# Nanobody design against a Micromonospora anti-sigma factor

The target is an anti-sigma factor from Micromonospora, possibly a single domain of it.

Target sequence: MIGTAAVLRDGTPAEPTVLASAPLAAYGSTPPTARGDARVLGSGELHLHVTNLPAVPGYYEVWLINPQNMEMFSVGVLGDGSDVLLPLPPNVDLGQYSVVDVSAEEFDNNTAHSGDSLLRGSLTG

Starting nanobody, numbered sequentially: QVQLVETGGGLVQAGGSLRLSCAASGNISSIVIMGWFRQAPGKQRELVAAITSRGRTNYADSVKGRFTISRDNTKGSVYLQMNSLKPEDTAVYYCAAVSYVYGRGRQMYWGRGTQVTVSS

Backbone model:
Amino acid sequence: MIGTAAVLRDGTPAEPTVLASAPLAAYGSTPPTARGDARVLGSGELHLHVTNLPAVPGYYEVWLINPQNMEMFSVGVLGDGSDVLLPLPPNVDLGQYSVVDVSAEEFDNNTAHSGDSLLRGSLTG
Amino acid sequence: QVQLVETGGGLVQAGGSLRLSCAASGNISSIVIMGWFRQAPGKQRELVAAITSRGRTNYADSVKGRFTISRDNTKGSVYLQMNSLKPEDTAVYYCAAVSYVYGRGRQMYWGRGTQVTVSS
């Protein structure tokens, strides 16, 4: 309970629980060798692994999309590495916001989704 | 909030060199990309060079091979080394940055600009 529970929580297991996952495939005109994998972890984070993303003038951004109405929100940015952990809002409904999208965003004044999706996939769990 | 201050502009003869500096202050850890834009009279502002927080660079085709962007990770400073300058490079050069803060999203910041004039 007290010390044991704190130690177990602090000593996070080597194999985190995966609540949902999505293989990410190249989208639109993205080279077909680009791919990724998204996993929603029991910790409330989204683990994103990507490979072969095309170089872009700006940066990459990660979104969750509700495919029924195309509402979406940004969950973070993807740096130049292959892996990132992105915190999710604590009450997000993954049954509704079930599509993971990685976009190329221009270095400009426009903060909306560019429409330039590089990878996309649907969470299942 | 992020503040950006450019230095290093001036007058130079064609074929010469200049080095622009941009000092960032405030919440610099939130910056995901920085770079340089330029605007000549009567033209739209255009991207010249960009560098991500992890060091990936991108350049406009018109400056590739002549300009080099670099950063000092410890100071949050970004530099543009401009070699083989041409009269067509004459413009006001602006430092710009995009920051990202979880829960708030992205915000773009601009410096006031520094004039670069290349005489023939």

All structures and binding outcomes here are computed predictions, not measurements.

## 1. Y100A

Problem: What happens when Y100A trims a CDR3 tyrosine to alanine?

Solution: The variant ranks far lower and cannot be placed reliably. Y100 hydrogen-bonds to target S74 and the G76 backbone and rests against G76 and V77. Alanine's methyl probably replaces little of this.

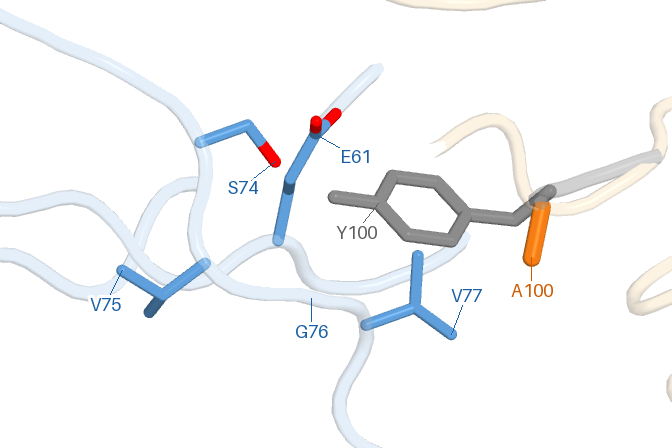
Y100A (old side chain gray, new orange) is overlaid on the earlier pose near target S74, G76 and V77 (blue). Dashes in these pictures mark polar contacts in a single prediction; only those that persist from model to model count as bonds in the text.

## 2. M108N

Problem: How does polar M108N fare in CDR3?

Solution: Predicted affinity is much lower, with no dependable pose. Methionine lies against target F107, D108 and N109; a shorter amide likely covers the phenyl ring poorly.

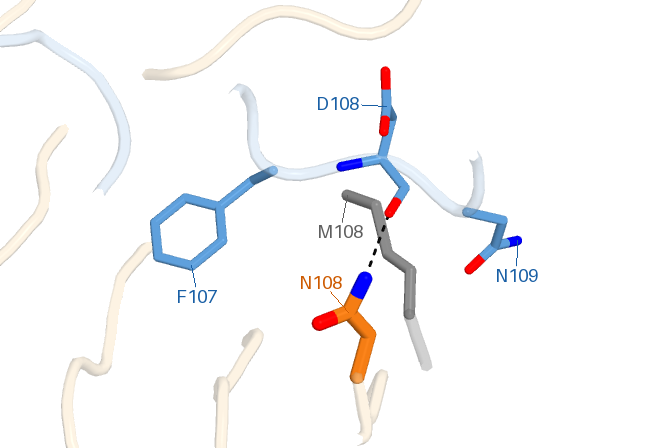
M108N is shown with target F107, D108 and N109.

## 3. Y100S

Problem: What about Y100S, which is small but has a hydroxyl?

Solution: It ranks far higher and becomes the incumbent. Serine trades tyrosine's contacts for a hydrogen bond to the target's V77 backbone. Binder V32 gains target G79, and the binder's R106 backbone bonds to target S74, though binder R56 and Y102 lose some contacts. Given alanine's result, the hydroxyl appears to matter as well as size.

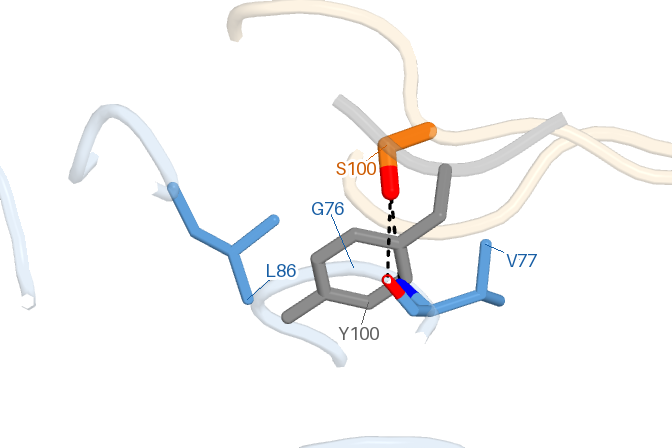
Y100S appears near target G76, V77 and L86, with the old binder overlaid on the new pose.

## 4. V101S

Problem: Does V101S, next door in CDR3, matter?

Solution: The variant scores above the incumbent and replaces it. Neither residue touches the target consistently, and binder T52 loses its packing against target D80, so the contacts leave the gain unexplained.

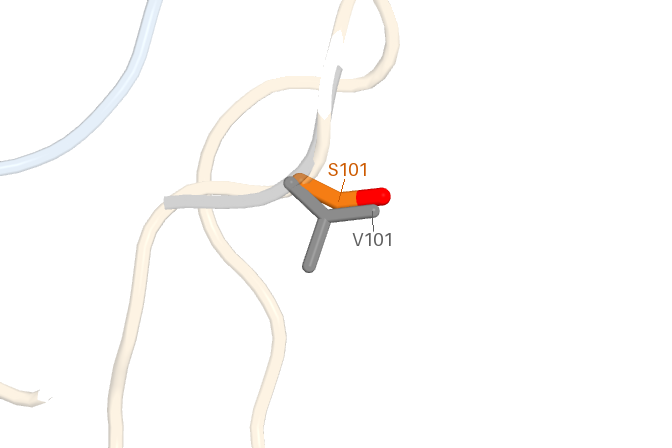
V101S is shown, with no target residue close enough to draw.

## 5. G103V

Problem: What does G103V do to CDR3?

Solution: It ranks lower. Glycine grazes target P87, L88 and P89, while valine makes no lasting contact. A branched residue may restrict the loop's shape.

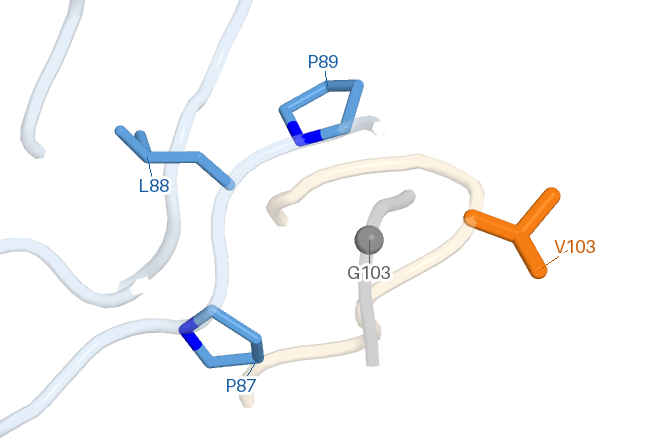
G103V is shown with target P87, L88 and P89.

## 6. Y102K and G105A

Problem: How do Y102K and G105A fare together in CDR3?

Solution: The variant is predicted to bind far more weakly, and its placement is uncertain. Y102 lies against target P87, a favorable ring-on-ring pairing, and G105 skims target S74, V75 and G76. Either substitution could be responsible.

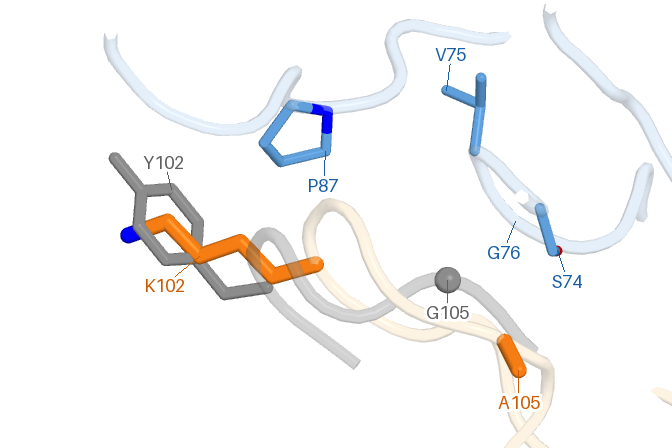
Y102K and G105A are shown with target S74, V75, G76 and P87.

## 7. A97F and M108W

Problem: What follows when A97F and M108W add aromatic rings to CDR3?

Solution: The pair ranks worse. Tryptophan keeps methionine's contacts with target F107 and D108 and adds N109, but phenylalanine loses alanine's faint touch on F107. Binder W110 gains a bond to target N109, while binder R106 loses target Y59. Neither substitution's effect is isolated.

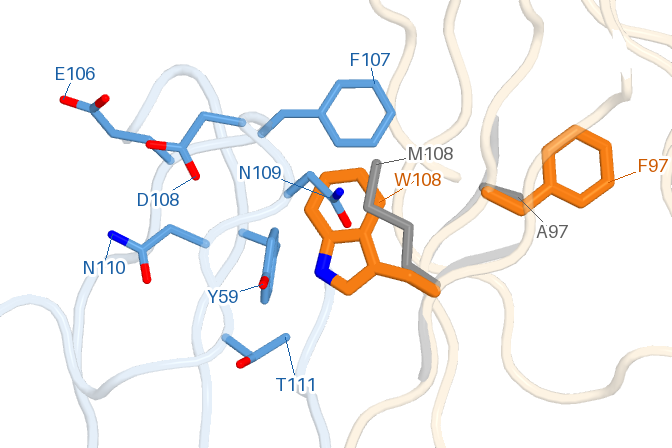
A97F and M108W are shown with target Y59, F107, D108 and N109.

## 8. V32I

Problem: How much does one extra carbon, V32I in CDR1, change?

Solution: Predicted affinity is far lower. Valine nestles against target Y59, V77, L78 and G79; isoleucine keeps only V77. The pose shifts and binder S100 loses its hydrogen bond, suggesting a site with little spare room.

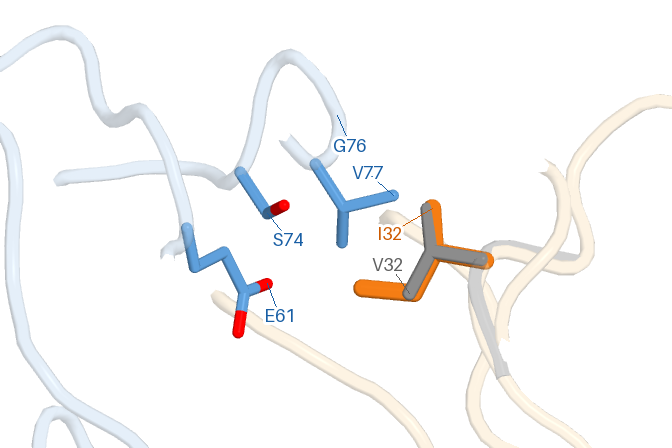
V32I appears near target S74, G76 and V77, with the old binder overlaid on the new pose.

## 9. S100I

Problem: What does hydrophobic S100I do in CDR3?

Solution: It scores far below the incumbent, with no reliable pose. Isoleucine's side chain cannot make serine's bond to the target's V77 backbone. Both residues tried here without a hydroxyl fare poorly, suggesting that hydrogen bonding matters.

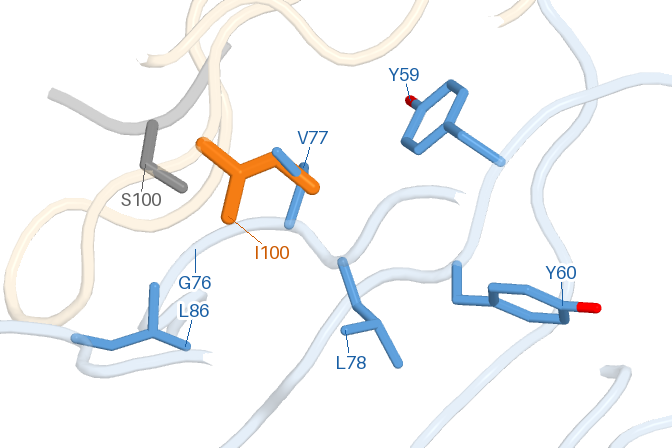
S100I is overlaid on the earlier pose near target G76, V77 and L78.

## 10. G105D

Problem: What happens when G105D adds a charge to CDR3?

Solution: The variant ranks much worse. Aspartate loses glycine's light contact with target S74 through G76, the pose moves, and binder V32 leaves target Y59, L78 and G79. A side chain may fit poorly against this strand, although alanine was never tried alone.

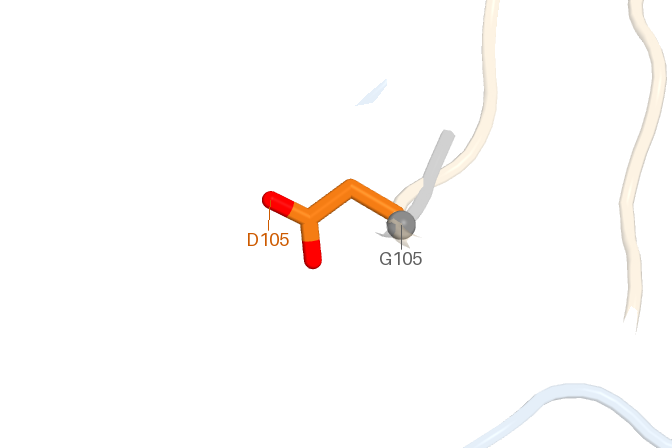
G105D is shown with the old binder overlaid on the new pose and no target residue within drawing range.

## 11. V32L and G35N

Problem: How does CDR1 respond to V32L with G35N?

Solution: Predicted affinity is lower, and the nanobody docks differently. Leucine meets only target G76 in place of valine's four partners, and asparagine loses glycine's slight contact with target F107. Crowding at binder position 32 would fit V32I, but G35N may contribute.

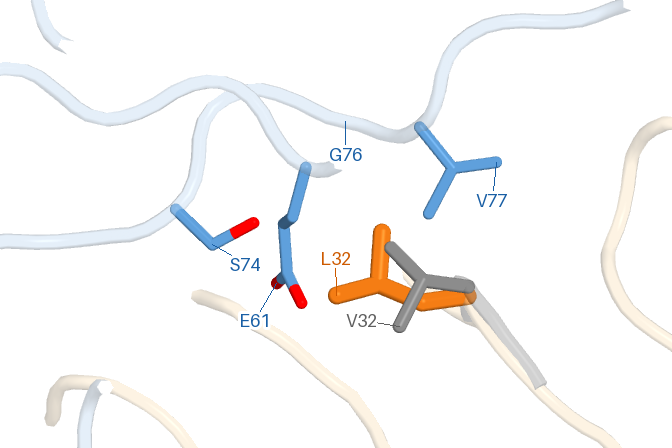
V32L appears near target S74, G76 and V77, with the old binder overlaid on the new pose.

## 12. I33Q and Y102S

Problem: What comes of two polar substitutions, I33Q in CDR1 and Y102S in CDR3?

Solution: Together they rank far lower. Glutamine keeps target G58 and F107 and bonds to the P57 backbone, but loses Y59. Serine only brushes target P87, and binder V32 loses target Y59 and L78. Reduced nonpolar packing at either site may outweigh the new bond.

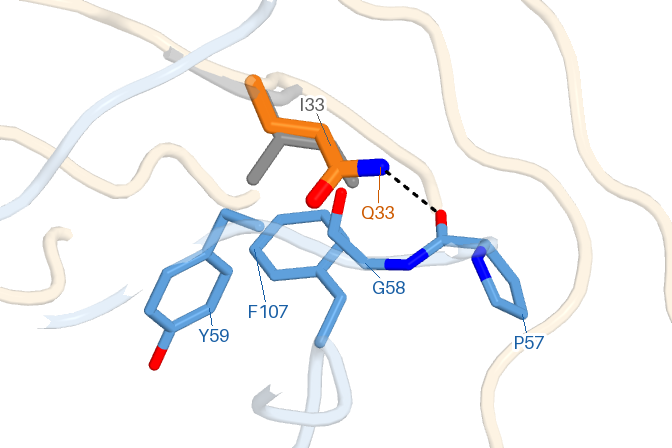
I33Q is shown with target P57, G58, Y59 and F107.

## 13. T52S

Problem: Does removing a methyl from CDR2 with T52S matter?

Solution: The variant ranks about level, so the incumbent stays. Both hydroxyls bond to target D80, suggesting the methyl is dispensable. Binder R56 gains bonds to the target's P57 and G58 backbone without evident benefit.

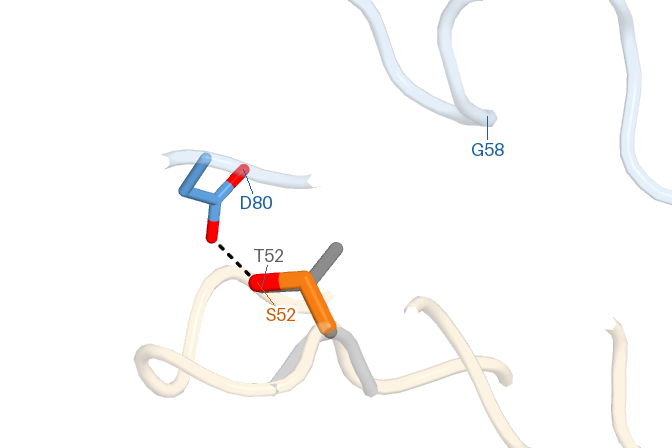
T52S is shown with target G58 and D80.

## 14. R106G

Problem: What happens when R106G removes a long CDR3 side chain?

Solution: It is predicted to bind more weakly. Arginine hydrogen-bonds to target Y59 and lies across Y59, E61, V77 and T111. Glycine retains only the backbone bond to target S74, so the lost side-chain contacts probably explain the drop.

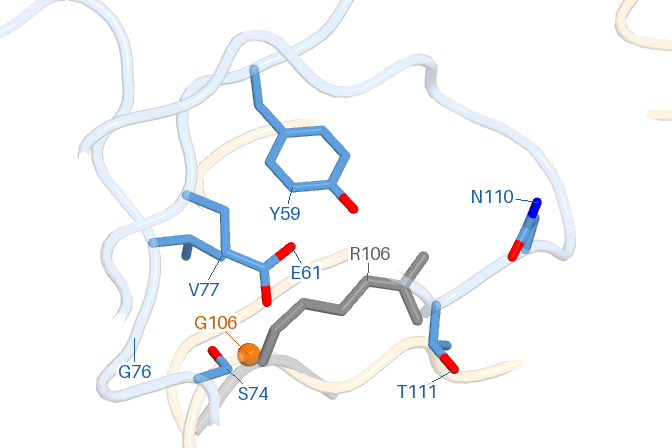
R106G is shown with target Y59, E61, S74, V77 and T111.

## 15. M34I and R54G

Problem: How do M34I in CDR1 and R54G in CDR2 fare together?

Solution: The variant ranks better and is the new incumbent. Isoleucine, like methionine, hardly reaches target F107. Arginine rests against target D80, whereas glycine hydrogen-bonds to it through the backbone. That bond may help, but neither substitution was tried alone.

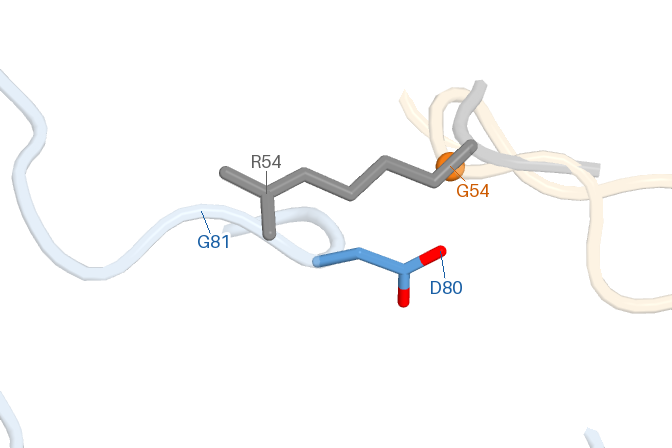
R54G is shown with target D80 and G81.

## 16. V98L

Problem: What does lengthening a CDR3 side chain with V98L do?

Solution: The variant scores far below the incumbent. Valine touches target Y59 and F107; leucine keeps Y59 but exchanges F107 for V77. Binder A96 also loses target F107, and binder V32 loses target Y59. A new salt bridge from binder R106 to target E61 apparently cannot offset the disturbed packing.

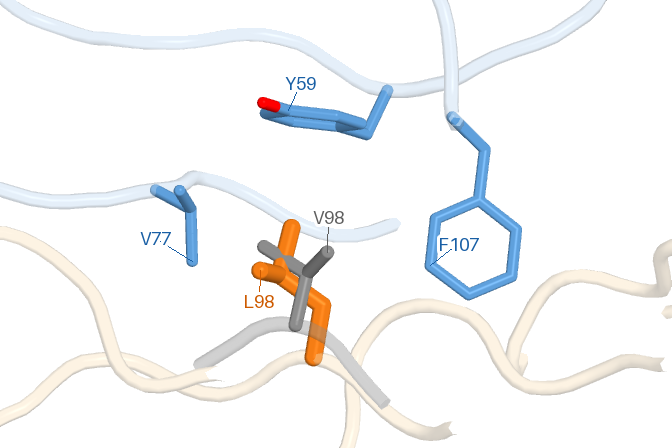
V98L is shown with target Y59, V77 and F107.

## 17. G35Y and G103L

Problem: What results from replacing two glycines, G35Y in CDR1 and G103L in CDR3?

Solution: Predicted affinity is much lower, and the pose changes. Tyrosine, like glycine, merely grazes target F107, now along with D108 and N109. Leucine loses glycine's light contact with target P87 through P89. Bulk at either position could be responsible.

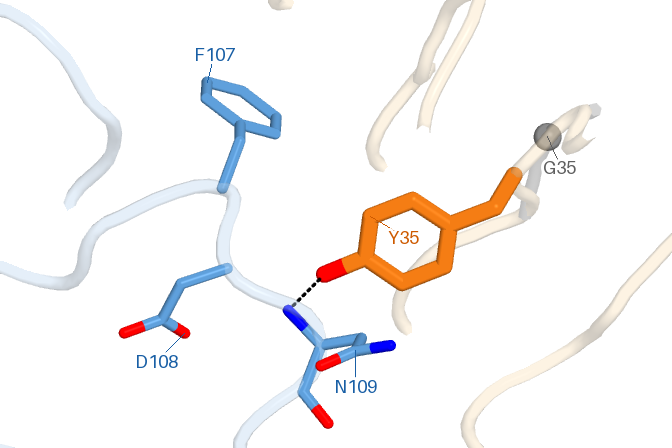
G35Y appears near target F107, D108 and N109, with the old binder overlaid on the new pose.

## The resulting design

The best design carries M34I, R54G, Y100S and V101S. It ranks far above the start, and its interface is predicted with confidence.

Final sequence: QVQLVETGGGLVQAGGSLRLSCAASGNISSIVIIGWFRQAPGKQRELVAAITSGGRTNYADSVKGRFTISRDNTKGSVYLQMNSLKPEDTAVYYCAAVSSSYGRGRQMYWGRGTQVTVSS

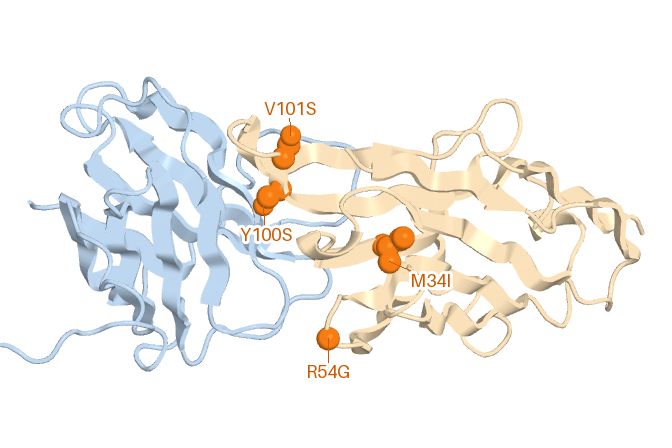
The final complex shows the target in pale blue, the binder in pale orange and the changed side chains as orange spheres.

## What this target wants

The predictions favor closely fitted nonpolar packing. Target F107 is surrounded by binder I33, F37, L47, A50, A96, V98 and M108, while target Y59 meets binder V32, I33, V98 and R106. Valine is preferred at binder positions 32 and 98, and methionine over asparagine at 108.

Along the target's S74 to V77 strand, the predictions favor a small hydroxyl at binder position 100 and arginine's long reach at 106. Target D80 is served by a binder hydroxyl at 52, the G54 backbone and a salt bridge from R56. Binder Y102 covers target P87, though its contribution is never isolated, and serine is favored over valine at binder position 101 for unclear reasons.

The predictions argue against enlarging the binder's V32 or V98, putting a purely nonpolar side chain at 100, or replacing G103 or G105. They also caution against replacing binder G35, although that evidence comes only from paired substitutions.